The target is bacterial tyrosine phenol-lyase.

Target sequence: MAVGLEEMTETEVAGSSPQFIEYFAERLQEYGVPVVTPPGGLACHVDAKAFLPHIPPLQYPAEALNAAMYLVSGARGVERGTMSEDRDQNGDEIVARMELVRIAIPRRAFTLGQIEYVAQRVSWLHQHRELIGGLRFVEEPPVMRFFFGRLEPLGGDWGKKIVDAFHTDFGTEL

Starting nanobody, numbered sequentially along the chain: QVQLQESGGGLVQPGGSLRLSCAASGTSFFKHALGWYRQAPGKERELVASILKSGFPVYAESVEGRFTISRDNVKNTLYLQMNSLKPEDTAMYYCRDLKTGSWGQGTQVTVSS

Predicted starting complex, target first:
Amino acid sequence: MAVGLEEMTETEVAGSSPQFIEYFAERLQEYGVPVVTPPGGLACHVDAKAFLPHIPPLQYPAEALNAAMYLVSGARGVERGTMSEDRDQNGDEIVARMELVRIAIPRRAFTLGQIEYVAQRVSWLHQHRELIGGLRFVEEPPVMRFFFGRLEPLGGDWGKKIVDAFHTDFGTEL
Amino acid sequence: QVQLQESGGGLVQPGGSLRLSCAASGTSFFKHALGWYRQAPGKERELVASILKSGFPVYAESVEGRFTISRDNVKNTLYLQMNSLKPEDTAMYYCRDLKTGSWGQGTQVTVSS
Repeated sequence: MAVGLEEMTETEVAGSSPQFIEYFAERLQEYGVPVVTPPGGLACHVDAKAFLPHIPPLQYPAEALNAAMYLVSGARGVERGTMSEDRDQNGDEIVARMELVRIAIPRRAFTLGQIEYVAQRVSWLHQHRELIGGLRFVEEPPVMRFFFGRLEPLGGDWGKKIVDAFHTDFGTEL
Repeated sequence: QVQLQESGGGLVQPGGSLRLSCAASGTSFFKHALGWYRQAPGKERELVASILKSGFPVYAESVEGRFTISRDNVKNTLYLQMNSLKPEDTAMYYCRDLKTGSWGQGTQVTVSS
């Protein structure tokens, strides 16, 4: 019964570039960026709990990290954390055990140079991680909030501060 | 202060081979990931090969199977063996210490009849 679905899922990831995934994970580790080790053959998982210890789970650190990575690198992963949980029957948050950003690297999606580019920018972001703030829902549906919800920065536009700092450091060449 | 010096470029016919060298002074290569970039006229620099701290090599698709990156940690030298060269490989080639971001000055490779 489930075999067909599992085969389709594995077929979906069959085009992954294991060499590029291993490369990306090792480069992040060399920069001191916290990743789940060993990397899975299908994706690299950045540990947002370790990356952003100042952001509590109810401010969605994995999604905040995912957004910040996009701002500086153009790469967008998938949040695997508290935001992906719906609320329980009493309307209370369900805190996820892990706060991860999953990054898949399909063979044709990135060149080797783009992967190194992303790793260097994530390293920069890690060195400036105090600039990243939390998120809150602006539109929160009762179910599937990770798909239909909308979030905004807490404590002002920390995204702009990150972009400004990034352009100061990388604005000339790289 | 780390200084990087490339050598081994030149003019070669299509199908030919060249071996580039990048010598480092001032510090050891063996603790850093290293890379070879190239820049063709009118194009941006692109990473064509990288060798991780572990020694694991990774290649851009355009050069896979034709180029081989290696290093000699005793001599502090990074190498790029380039075989089956094509006109498209014509570029200035740069080595880079990926940890520090340091660049070499480059060596020209021209593949032409």

All structures and binding changes here are computed predictions, unconfirmed by measurement.

The first candidate makes the substitutions S50R/L52I in the binder's CDR2. S50 hydrogen-bonds to and rests against target Y23, while L52 lies on target Y23, E26 and R27. The modelled complex appears far less stable than the reference, the best design so far, which here is the starting nanobody. No reliable pose emerges, but arginine may be too long for the space beside the tyrosine.

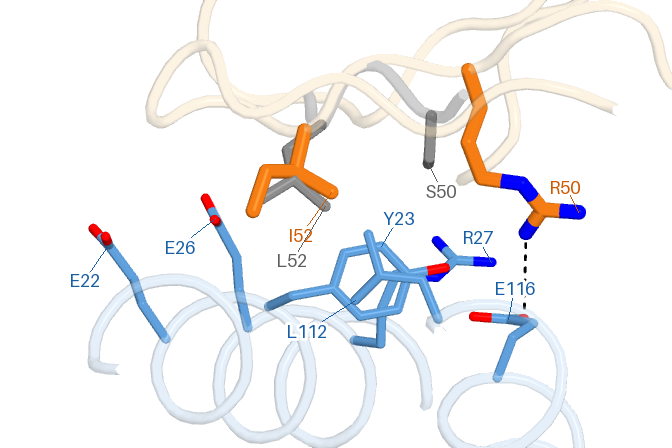
S50R/L52I near target Y23, E26 and R27, with old side chains gray, new ones orange and target residues blue. In every panel, a dashed line is a polar contact in that particular model; the description keeps to bonds found in a majority of the models.

S50I/L52N changes the same pair around target Y23. The predicted effect on binding is strongly unfavorable, with placement uncertain. Isoleucine cannot make serine's hydrogen bond, and asparagine offers less nonpolar surface than leucine; either could matter.

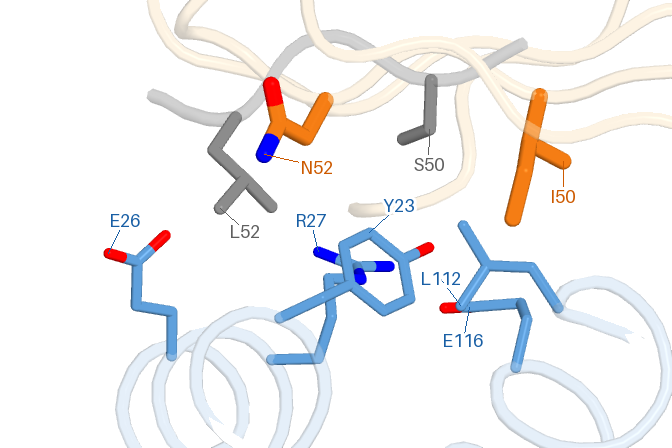
S50I/L52N beside target Y23, E26 and R27.

S54G/L98I alters CDR2's S54, hydrogen-bonded to target E26, and CDR3's L98, which touches target E116 and makes backbone hydrogen bonds to target R27 and Y31. I'd call it a heavy loser for predicted binding. Without a dependable pose, I can only suggest that isoleucine's branching next to the backbone disturbs those bonds.

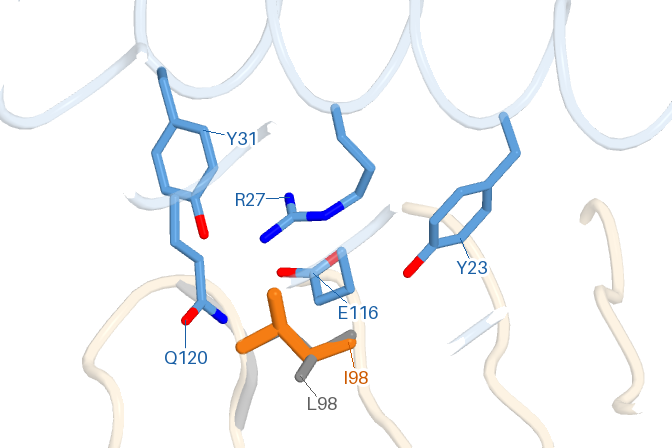
L98I overlaid on the reference pose, near target R27, Y31 and E116.

S50D/L52D/L98Q replaces binder residues touching target Y23, E26, R27 and E116. With it, the computed complex looks much less stable than the reference and has no settled arrangement. Two new carboxylates near the target's glutamates could be repelled, and are costly to bury.

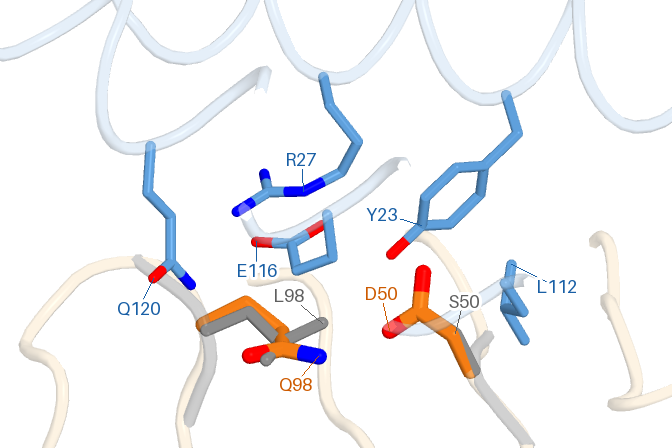
L98Q and S50D overlaid on the reference pose, near target Y23, R27 and E116.

A33Q/S50L/L98F changes CDR1's A33, which sits against target R27, along with the serine on target Y23 and the leucine on target E116. The computed verdict on binding is very unfavorable. The pose is unresolved, though all three side chains grow, so crowding is plausible.

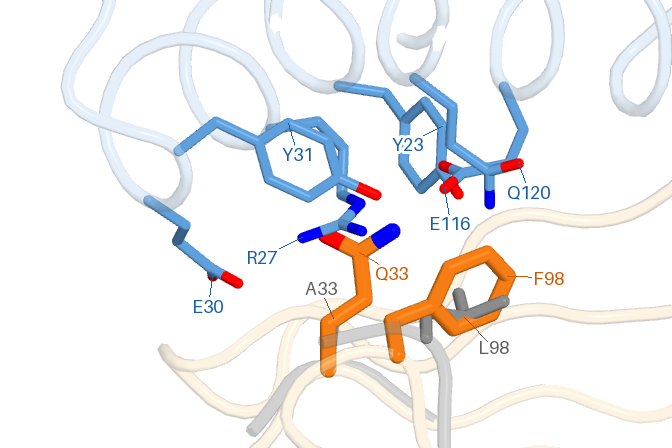
L98F and A33Q overlaid on the reference pose, near target R27, E30 and E116.

A33W/V58I pairs the alanine on target R27 with CDR2's V58, which nestles against target F20, Y23 and L112. I expect it to lose badly on binding. No trustworthy pose results. Isoleucine keeps valine's character, so the much bulkier tryptophan is my first suspect.

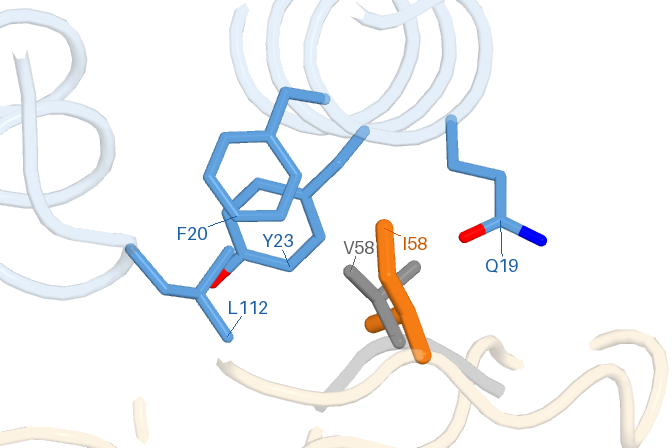
V58I among target Q19, F20, Y23 and L112.

S54A/V58Q replaces the serine bonded to target E26 and the valine on target F20, Y23 and L112. The complex is predicted to be far less stable than the reference, its geometry uncertain. A polar amide probably suits that hydrophobic patch poorly, although the serine's hydroxyl disappears too.

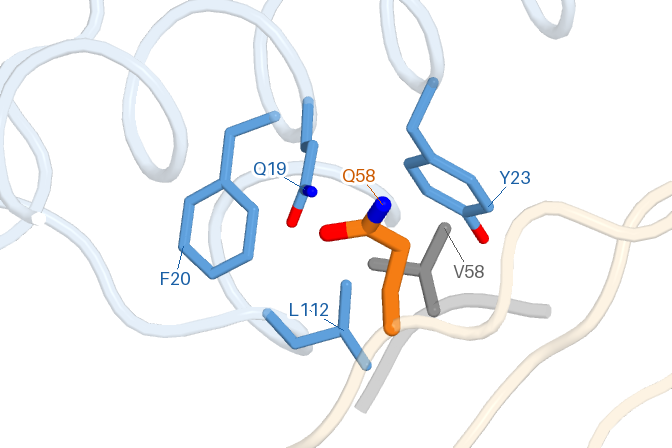
V58Q among target Q19, F20, Y23 and L112.

S50R/F56Y changes the serine on target Y23 and CDR2's F56, which leans on target Q19 and E22. For predicted binding, the call is sharply unfavorable, without a credible pose. Tyrosine adds only a hydroxyl, so the recurring arginine seems the likelier cause.

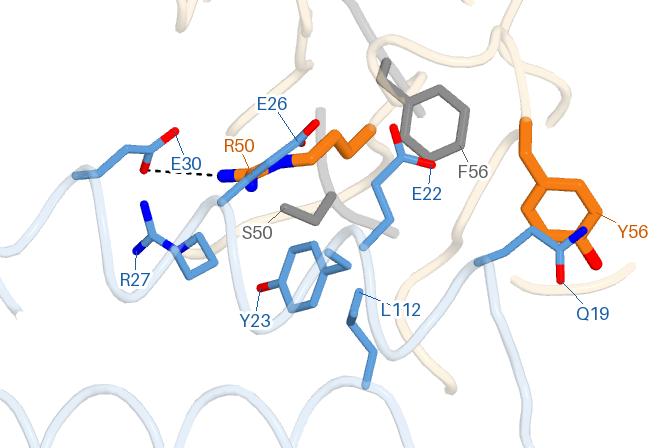
S50R/F56Y near target Q19, E22 and Y23.

L52K/L98K swaps the leucines lying on target Y23, E26 and R27 and on target E116. I'd call this a major loser in modelled binding. The binder finds no convincing position. Despite the nearby glutamates, both lysines would neighbor target R27, and may pack less well than leucine.

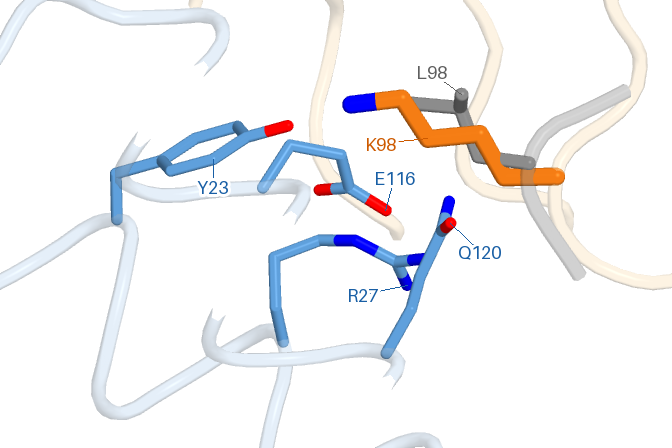
L98K overlaid on the reference pose, near target R27 and E116.

A33S/F56L changes the alanine on target R27 and the phenylalanine on target Q19 and E22. The modelled complex appears more stable than the reference, and this candidate takes its place. S33 keeps the R27 contact and adds side-chain and backbone hydrogen bonds to target E30, while L56 retains only E22. A hydroxyl small enough to fit yet able to reach the glutamate could explain the gain, though the leucine may contribute.

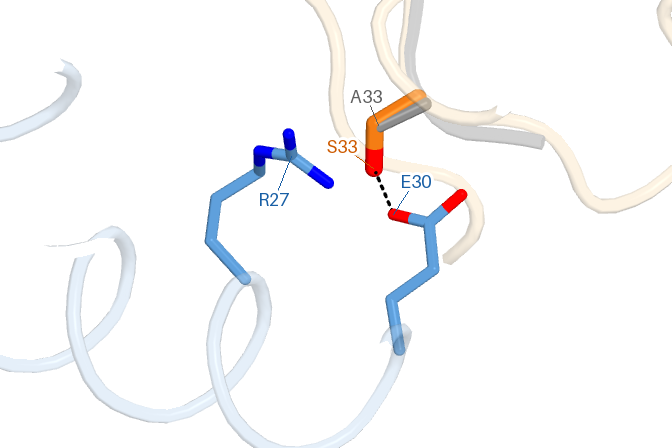
A33S beside target R27 and E30.

S33L/L56T revisits both positions, with S33 now bonded to target E30 and L56 touching target E22. The forecast for binding is strongly unfavorable, and the pose is unclear. Leucine at 33 adds bulk and removes the hydroxyl, while threonine may cover less of the target.

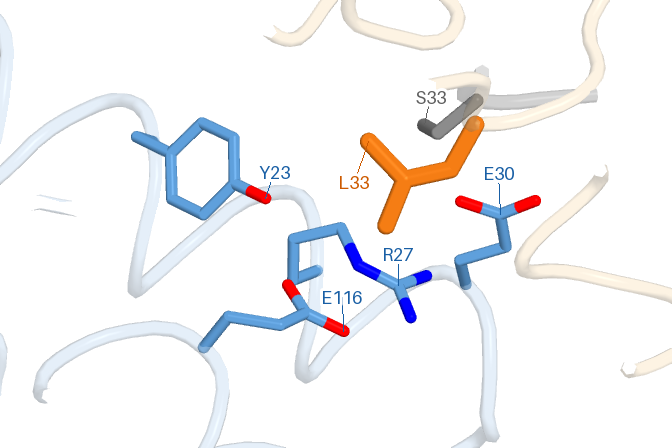
S33L overlaid on the reference pose, near target R27 and E30.

K31R/L56N/R96F alters CDR1's K31, which grazes target E30, the leucine on target E22, and CDR3's R96, which brushes target Q120. I'd rate it a big loser for predicted binding. With no firm pose, the contacts cannot explain why, although position 56 again receives a shorter, polar residue.

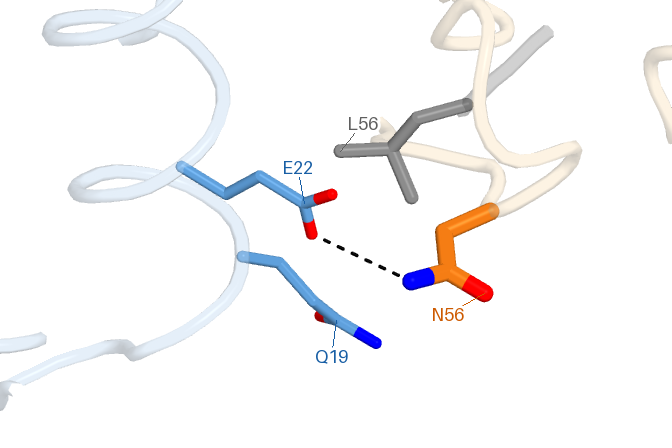
L56N beside target Q19 and E22.

S50K/L52F/K53R changes the two binder residues flanking target Y23, plus CDR2's K53, which only skims target E26 and E30. The computed complex appears much less stable than the reference and lacks a reliable arrangement. Lysine at 50 and a ring at 52 may overfill the space around the tyrosine.

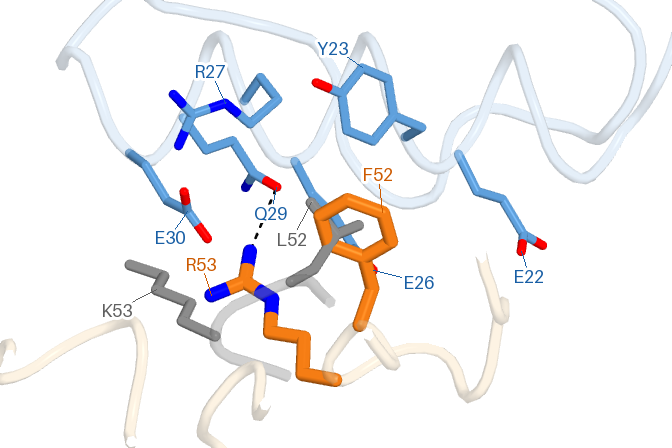
L52F and K53R near target Y23, E26, R27 and E30.

S28D/L52I combines CDR1's S28, which has no lasting target contact, with the leucine on target Y23, E26 and R27. The predicted effect on binding is favorable, making this the reference. I52 touches the same residues and D28 stays out of steady contact, so the contacts leave the gain unexplained. Isoleucine's acceptance here does point toward S50R as the first candidate's problem.

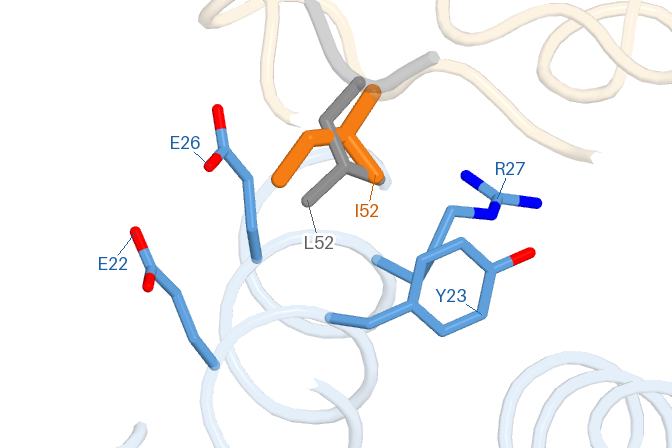
L52I against target Y23, E26 and R27.

K53R/P57A/V58L changes three CDR2 residues: K53, now resting on target E30; P57, without steady contact; and V58, on target F20, Y23 and L112. I'd call it a winner for predicted binding, and it becomes the reference. R53 adds a salt bridge to target E26, L58 extends to target Q19, and A57 remains uninvolved. Binder S50 also gains target L112 and binder L56 gains target Q19, while binder S54 loses its bond to target E26. Fuller packing and the charge pair may both help.

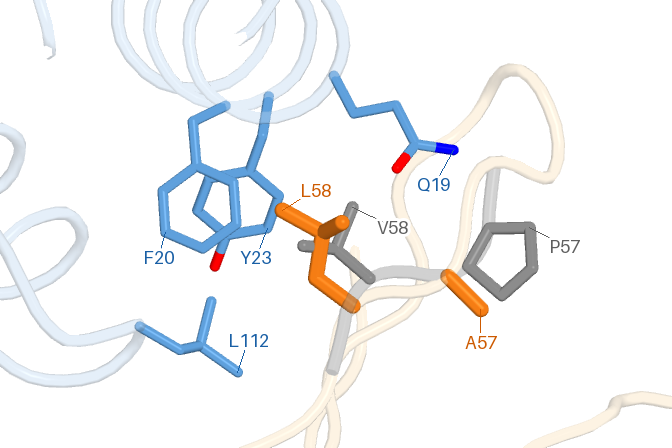
V58L and P57A near target Q19, F20, Y23 and L112.

K31A/R53K replaces the lysine grazing target E30 and the arginine paired with target E26. The modelled complex appears about as stable as the reference, which is retained. A31 still skims target E30, and K53 touches it but loses the salt bridge. That bridge therefore seems dispensable, unless K31A compensates, which hints that the previous gain owed more to P57A or V58L.

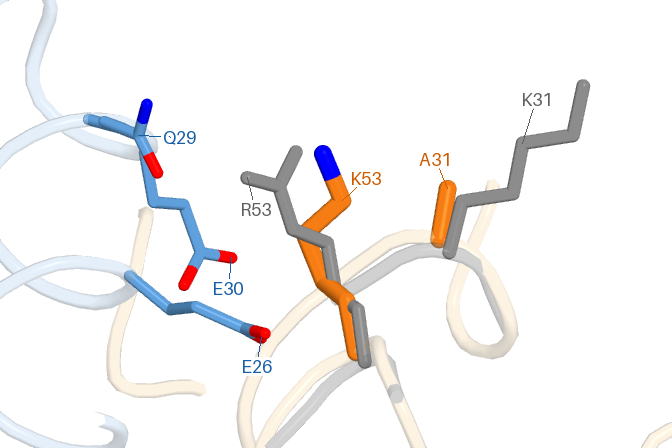
K31A/R53K near target E26, Q29 and E30.

The best design overall carries S28D/A33S/L52I/K53R/F56L/P57A/V58L. It has a confidently modelled interface and is predicted to bind far better than the start.

Final sequence: QVQLQESGGGLVQPGGSLRLSCAASGTDFFKHSLGWYRQAPGKERELVASIIRSGLALYAESVEGRFTISRDNVKNTLYLQMNSLKPEDTAMYYCRDLKTGSWGQGTQVTVSS

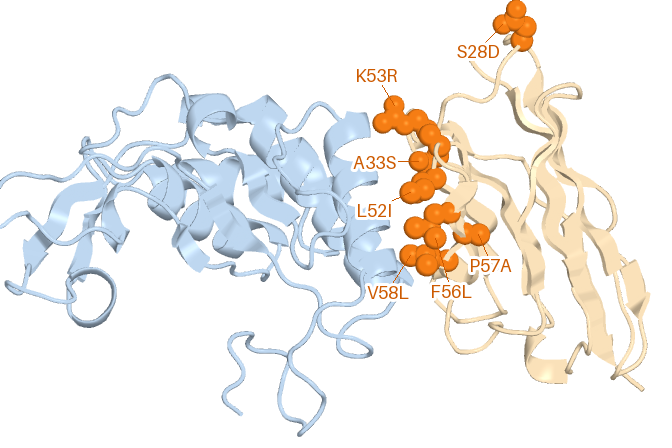
The final complex, with the target pale blue, the binder pale orange and side chains differing from the start as orange spheres.

Against this helical surface, the predictions favor aliphatic packing around target Y23. Binder I52 covers it along with target E26 and R27, L56 adds target Q19 and E22, and L58 reaches target F20 and L112. Framework L47 lies on target L112, G113 and E116, while binder L98 touches target E116 and anchors its backbone to target R27 and Y31.

They also favor small hydrogen-bonding side chains in the binder: serine at 50 for target Y23, and serine at 33 for target E30. At 53, either arginine or lysine appears acceptable beside the target's glutamates.

The predictions discourage bulk at binder positions 33 and 50, charge at 50 and 52, small polar residues at 56, glutamine at 58, and replacing L98 or S54. Every candidate changed several residues at once, so these preferences are inferences from combinations.